The starting design is a 76-residue minibinder with two helices and two strands, set against the C-terminal region of TonB from Moheibacter sediminis. All structures and effects on binding described here are computed, not measured.

Target: MIIYTIRQIQSNSDTQNEKPIIYTAIEKEAVFKGGDSKLNQYISQHLNIPESAHNFSGKVIVNFVVNEDGSVSNIEIKQTIPIELKNEIEKLFKNMPNWTPAKSEGKNVKMRKIFPVLFSGNE

Starting binder: NEEEEEEEEEKEFLFISNIIFDAFLEAIKENKKKKKLEPFYISVSGFSDIFTEKRVKIFAERFRKKFGFPYEFSVQ

Backbone model:
């Protein structure tokens, strides 16, 4: 698992803001309640696979934001896949129950996630 | 064939790398709209077969060259 945390680098153009670069480590990653296993189970149980995509296999890379309240937004799929499948995946992610949000410095923070949905032709 | 498998992994690595770059560019645009310098948090999971230790180092180098100031990232 690769986790990329992008930290603020403070500009030195303002004399009142001459503090050195501040690194804010992520304390907790945004997680679907129960982890990736439960996320995959939820997708399997709730994703409607349209007839036009019945034989689809491979990875669909879903790019989305988990907000401070745990809601999912900004869902994007940049691959070319059957349009009806894309719409169903976007609908699924929009209707997900709230995630446990990411935390940094004791506060909930937005986290963008890039996650593969796996299709083996029988799931 | 190992050579074909490596080519497919390289293509997937570049594709995912570009998704990460685009996500960061969007975050920069949002900060400019807000006129506020806020940290960004991006998590990439489920690609350990593609983001090997060697490829993570390559990605980190490319990322720093493209986005070094005012943002910095850490790789885990």
């Amino acid at each position: 698992m690769i986790i990329y945390t992008i930290r603020q680098i403070q500009s030195n153009s303002d004399t009142q803001n001459e503090k050195p670069i501040i690194y804010t480590a992520i304390e907790k990653e945004a997680v679907f309640k129960g982890g990736d296993s439960k996320l995959n189970q939820y997708i399997s149980q709730h994703l409607n696979i349209p007839e036009s995509a019945h034989n689809f296999s491979g990875k669909v890379i879903v790019n989305f934001v988990v907000n401070e309240d745990g809601s999912v937004s900004n869902i994007e799929i940049k691959q070319t896949i059957p349009i009806e499948l894309k719409n169903e995946i976007e609908k699924l992610f929009k209707n997900m129950p709230n995630w446990t949000p990411a935390k940094s410095e004791g506060k909930n923070v937005k986290m963008r996630k890039i996650f593969p949905v796996l299709f083996s032709g029988n799931e | 064939n190992e050579e074909e498998e490596e080519e497919e992994e390289e293509k997937e690595f570049l594709f995912i790398s570009n998704i990460i770059f685009d996500a960061f560019l969007e975050a920069i645009k949002e900060n400019k709209k807000k006129k506020k310098l806020e940290p960004f948090y991006i998590s990439v999971s489920g690609f350990s077969d593609i983001f090997t230790e060697k490829r993570v180092k390559i990605f980190a180098e490319r990322f720093r060259k493209k986005f070094g100031f005012p943002y910095e990232f850490s790789v885990q």

The binder's first helix lies across the target's sheet, with Phe15, Ile16, Ile19 and Ile20 covering a patch around target Ile61 and Ile114. Its acidic side chains pair with target Lys59, Lys78 and Arg112. Binder Tyr41 and Ser43 make backbone hydrogen bonds along target Arg112 to Ile114, while binder Pro70 and Glu72 do the same with target Ile9 and Arg7. This design is the first incumbent, the best so far, on which new swaps are made.

## Step 1

Predicted engagement of the target by the A23L/G46P/S74T variant intensifies. In the first helix, Leu23 rests against target Arg112, which alanine only grazed. Loop residue Pro46 meets target Phe115 and Pro116, and may stiffen a loop that glycine left flexible. In the second strand, Thr74 gains a backbone hydrogen bond to target Thr5. Any of these could contribute, and all three pass into the new incumbent.

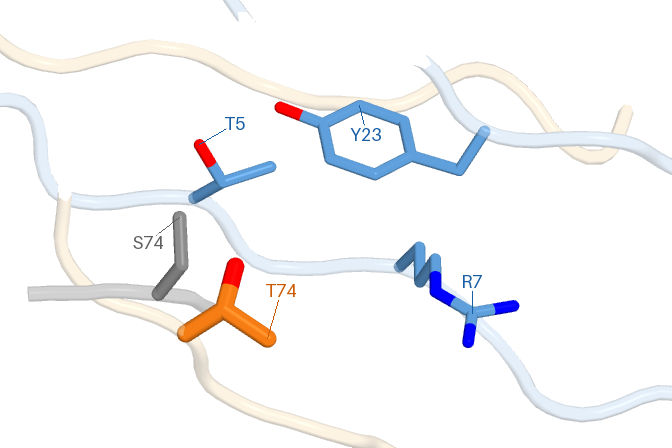
S74T beside target Thr5, Arg7 and Tyr23, with the old side chain gray, the new one orange and target residues blue. The close-ups each come from a single predicted structure, whose polar contacts are dashed; the discussion ignores those that don't recur across predictions.

## Step 2

The modelled effect of E38Y/F63Q on binding is detrimental. Loop position 38 contributes little contact with either side chain. Phe63 in the second helix, however, lay against target Ile6, and glutamine gives that up. Lost hydrophobic cover is the likelier cause, and the incumbent stays.

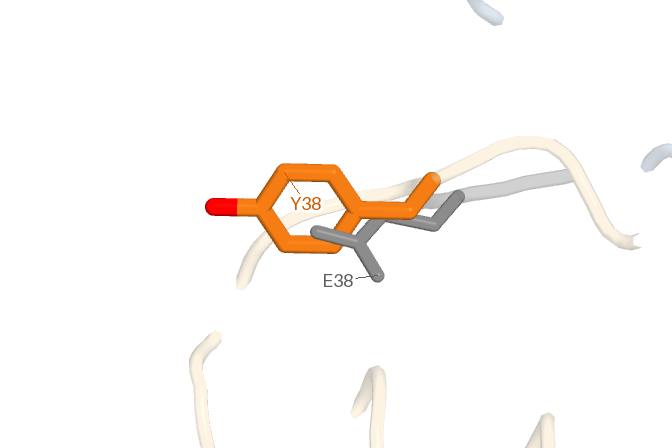
E38Y, with no target residue near enough to draw.

## Step 3

The predicted effect of L23A/I28L/P46G is that binding gets weaker. Binder Ala23 still reaches target Arg112, but Gly46 loses the proline's packing against target Phe115 and Pro116. In the first helix, Leu28 fails to keep isoleucine's contact with target Ile6. Either loss could matter, and none of the swaps is kept.

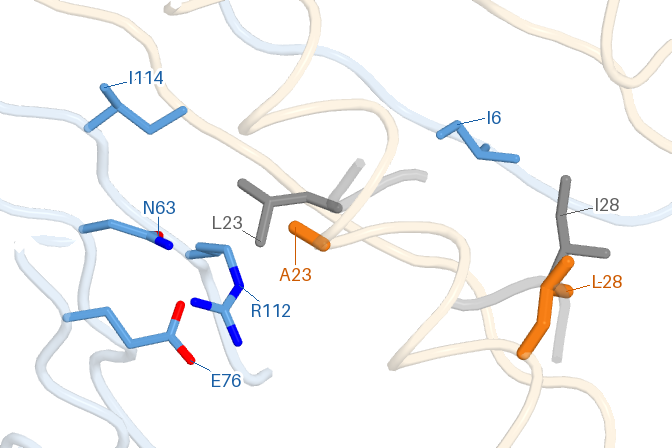
L23A and I28L with target Ile6, Asn63, Glu76, Arg112 and Ile114.

## Step 4

The binder bearing I19M/E38Q/S43K is predicted to stick far worse than the incumbent. Its Met19 shifts from target Lys78 toward Ile61, Asn63 and Ile114, and its Gln38 makes no lasting contact. In the first strand, Lys43 trades serine's hydrogen bond to target Glu29 for a salt bridge and keeps the backbone pairing. These contacts do not explain so large a drop, though lysine may be too bulky here. The incumbent stands.

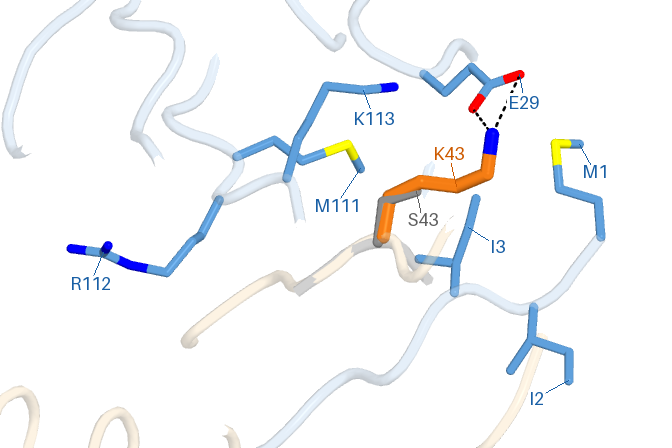
S43K among target Ile2, Glu29, Met111, Arg112 and Lys113.

## Step 5

If I16L/I42V/S48R is applied, binding is expected to stay flat. Binder Val42 preserves both the backbone bond to target Tyr4 and the packing against target Ile114. Binder Leu16 loosens from that same isoleucine, while Arg48 in the loop settles against target Ile2. These small changes may offset one another, and the incumbent is retained.

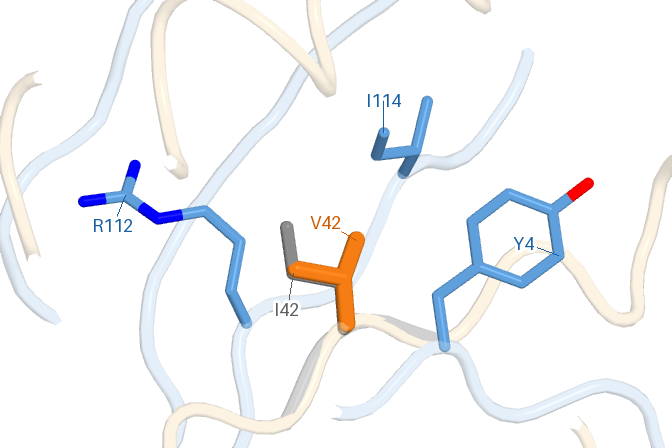
I42V with target Tyr4, Arg112 and Ile114.

## Step 6

Computed engagement by the L23D/P39E/E72L variant persists unchanged. Binder Asp23 gains a salt bridge to target Arg112 and a hydrogen bond to target Asn63, but sits near the like charge of target Glu76. The salt bridge to target Arg7 passes from binder position 72 to Glu39 in the loop, while Leu72 keeps its backbone bond. It looks like an even trade, and is not carried forward.

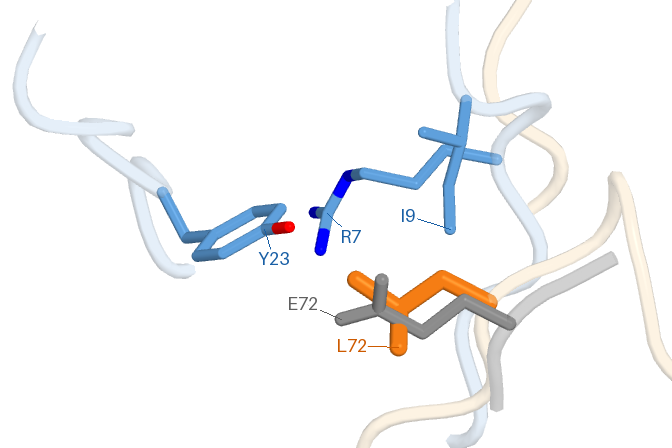
E72L beside target Arg7, Ile9 and Tyr23.

## Step 7

The effect of L37F/Y71F/E72Y on predicted binding is unfavorable. Binder Tyr72 loses both the salt bridge and the backbone bond to target Arg7, and lies against target Ile22 instead. Binder Phe71 moves from target Gln8 toward Tyr4, and binder Phe37 lets go of target Gln10. The pairing along the second strand appears to have shifted, which may be the cost. The incumbent remains.

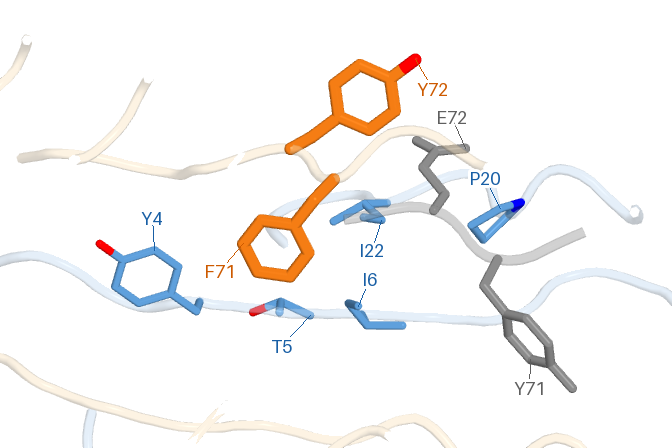
E72Y and Y71F, with the old binder laid onto the new pose, near target Tyr4, Ile6 and Ile22.

## Step 8

The effect of V56I/P70D, both in the second helix, is that predicted binding gets stronger. The local contacts offer little explanation: Ile56 only brushes target Tyr4, as valine did, and Asp70 keeps the backbone bond to target Ile9 while losing proline's contact with target Gln8. Elsewhere, binder Ile42 and Ser48 gain packing against target Arg112 and Ile2 respectively, so the interface may settle differently. This variant becomes the incumbent.

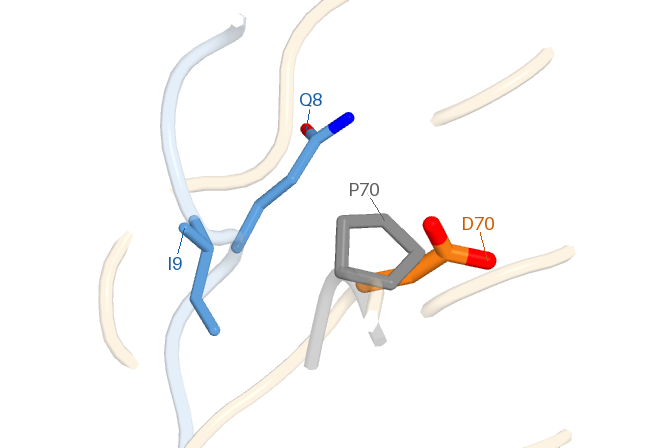
P70D beside target Gln8 and Ile9.

## Step 9

The binder bearing E26D/S45N/G68Y is modelled as holding the target less well than the incumbent. Its Asp26 withdraws from the like charge of target Glu76, its Asn45 keeps serine's hydrogen bonds to target Ile2 and Glu29, and its Tyr68 finds no stable partner. Nothing there clearly explains the decline, although binder Tyr41 and Ile42 lose contacts with target Thr24 and Arg112. The swaps are dropped.

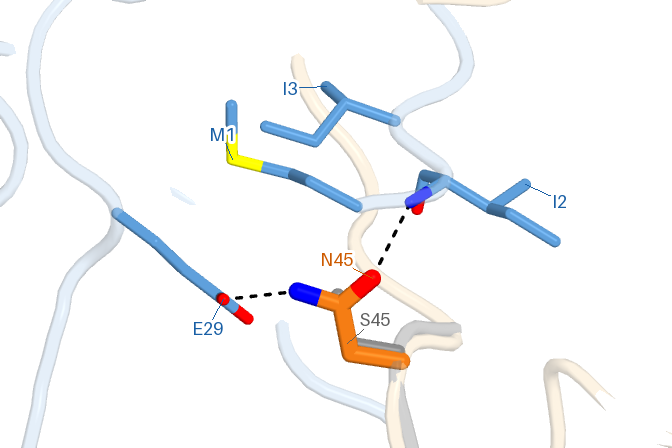
S45N with target Met1, Ile2, Ile3 and Glu29.

## Step 10

If I42L/Q76F is applied, predicted binding goes down. Binder Leu42 keeps isoleucine's contacts. At the binder's C-terminus, Phe76 retains backbone pairing with target Ile3 but loses glutamine's hydrogen bond to the backbone of target Ile26, which a phenyl ring cannot supply. That may contribute, as may the lost backbone bond between binder Phe40 and target Ile6. The incumbent holds.

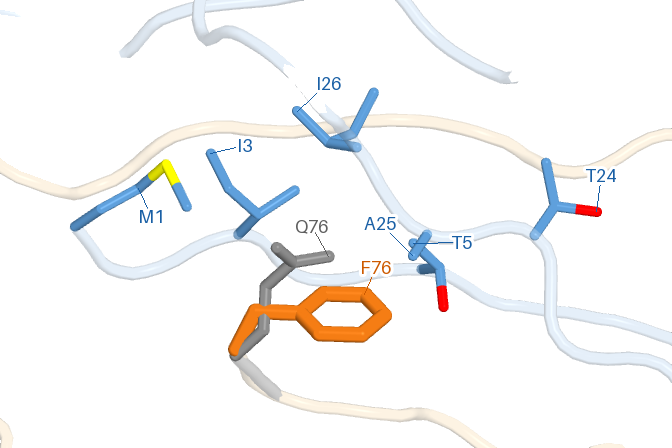
Q76F near target Ile3, Thr5, Ala25 and Ile26.

## Step 11

Modelled engagement by the L23Q/F47I/S48Q variant wanes. Both glutamines add hydrogen bonds, Gln23 to target Glu76 and Arg112, and Gln48 to the backbone of target Met1. In the binder's loop, however, Ile47 loses the ring's reach to target Ile61 and Phe115. Thinner cover of this hydrophobic patch plausibly outweighs the polar gains, and the variant is set aside.

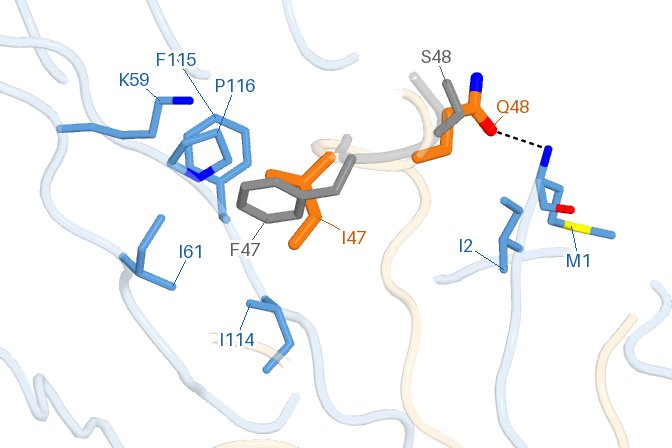
F47I and S48Q with target Met1, Ile2, Ile61, Ile114, Phe115 and Pro116.

## Step 12

The computed effect of Y41P/F51G/I56E on binding is severely detrimental. Binder Tyr41 spanned target Ile3, Thr5, Thr24, Ile26, Val109 and Met111; of these, proline keeps only Ile26 and Met111, and it generally suits strands poorly. Binder Gly51 removes a ring from target Tyr4, and binder Glu56 puts a charge where isoleucine had skimmed that tyrosine. All three could do harm, and none is kept.

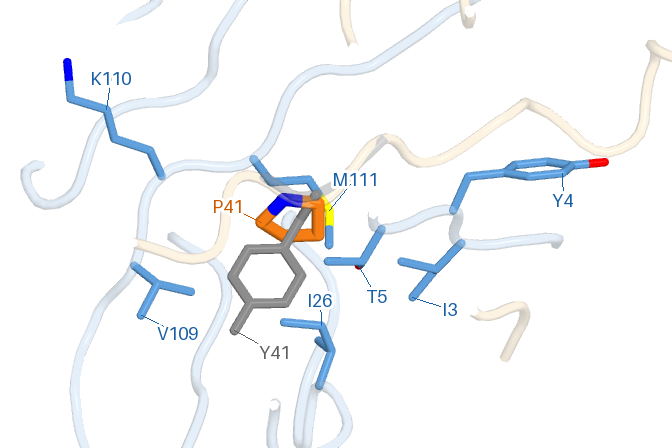
Y41P among target Ile3, Thr5, Ile26, Val109 and Met111.

## Step 13

With L37S/D70L/Q76Y, binding is expected to get weaker. In the binder's loop, Ser37 leaves target Arg7 and Gln8 for Ile21, while binder Leu70 keeps the backbone bond to target Ile9. Binder Tyr76 hydrogen-bonds to the target backbone at Thr24 in place of Ile26. This echoes step 10, though again position 76 is not tested alone. The incumbent is unchanged.

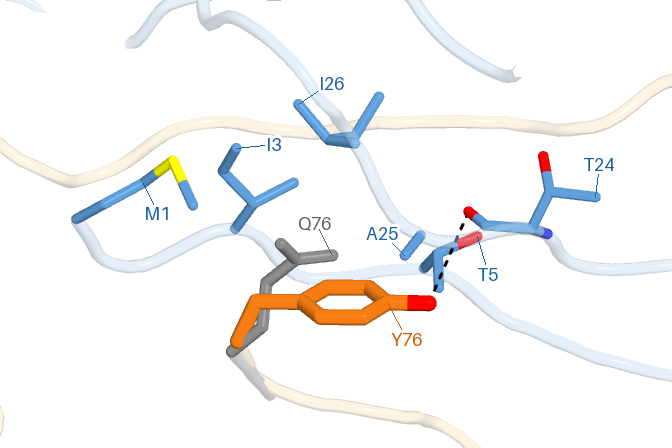
Q76Y near target Ile3, Thr24, Ala25 and Ile26.

## Step 14

The binder bearing F69S/E72H is predicted to stick about as well as the incumbent. Its position 69 hardly meets the target either way. Its His72 gives up the salt bridge to target Arg7 but keeps the backbone bond, suggesting, with steps 6 and 7, that pairing matters more here than charge. The swaps are not adopted.

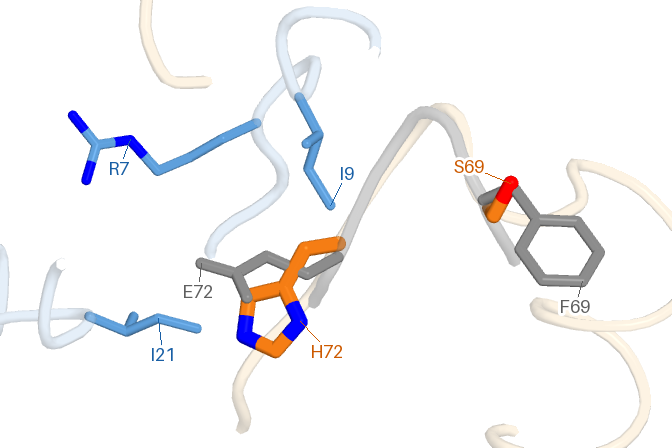
E72H and F69S with target Arg7, Ile9 and Ile21.

## Step 15

If F40H/S48V is applied, modelled binding stays level. Binder His40 holds target Ile6 through the backbone, as phenylalanine did, and binder Val48 touches target Ile2, as serine did. Neither contact seems to need the original side chain, and the incumbent stays.

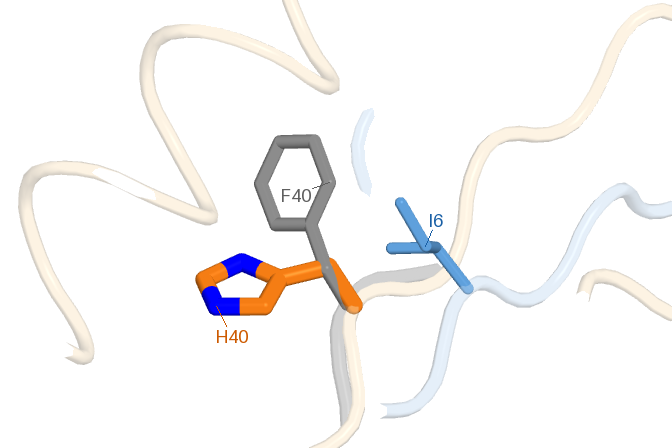
F40H beside target Ile6.

## Step 16

Predicted engagement by the I19R/F73M/V75A variant is essentially unchanged. Binder Arg19 still lies against target Lys78 and Ile114, probably through its aliphatic stem, and adds contacts with target Ile61 and Asn63. In the second strand, Met73 still covers target Tyr4 and Ile6, and Ala75 still touches that tyrosine. The preserved packing fits the result, and the incumbent is kept.

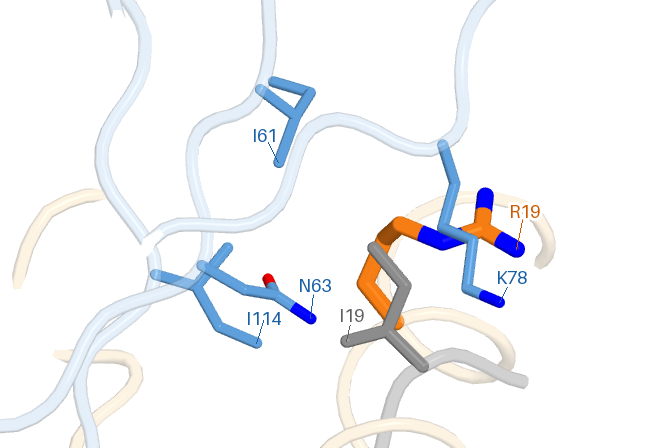
I19R with target Ile61, Asn63, Lys78 and Ile114.

## What the target wants

The best design overall is the one from step 8, carrying A23L/G46P/V56I/P70D/S74T. It is predicted to bind better than the start, with a confidently modelled interface.

Final binder: NEEEEEEEEEKEFLFISNIIFDLFLEAIKENKKKKKLEPFYISVSPFSDIFTEKRIKIFAERFRKKFGFDYEFTVQ

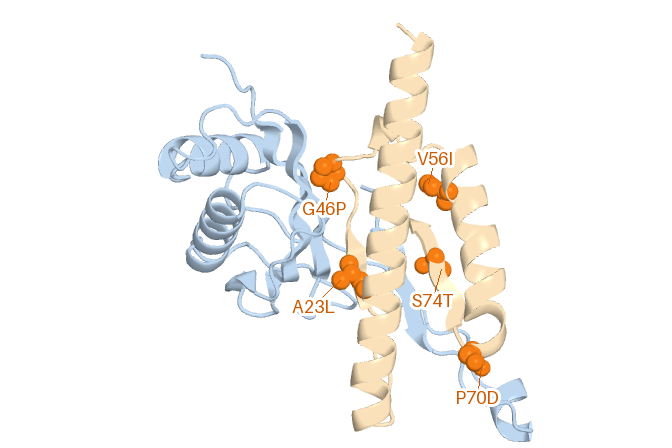
The final complex, with the target pale blue, the binder pale orange and side chains that differ from the start as orange spheres.

The predictions favor a binder whose strands pair with the target's N-terminal segment, Ile2 to Ile9, and with its edge at Arg112 to Ile114. Because swaps always came in groups, the preferences at single positions are inferences. Along the binder's strands, they point to a broad aromatic at 41, a small hydrogen-bonding residue at 43 and glutamine at 76. Hydrophobic cover also appears to count: binder Pro46 and Phe47 over target Phe115 and Pro116, binder Phe51 on target Tyr4, and binder Phe63 on target Ile6. Binder Ile56 and Asp70 are favored as a pair, for reasons that remain unclear.

There seems to be latitude at binder positions 40, 48, 69, 73 and 75, for leucine or aspartate at 23, and at 72 so long as the backbone stays paired. The predictions argue against proline at 41, lysine at 43, tyrosine at 72, phenylalanine or tyrosine at 76, and stripping the rings from 47, 51 or 63, even when the same variant gains hydrogen bonds or salt bridges.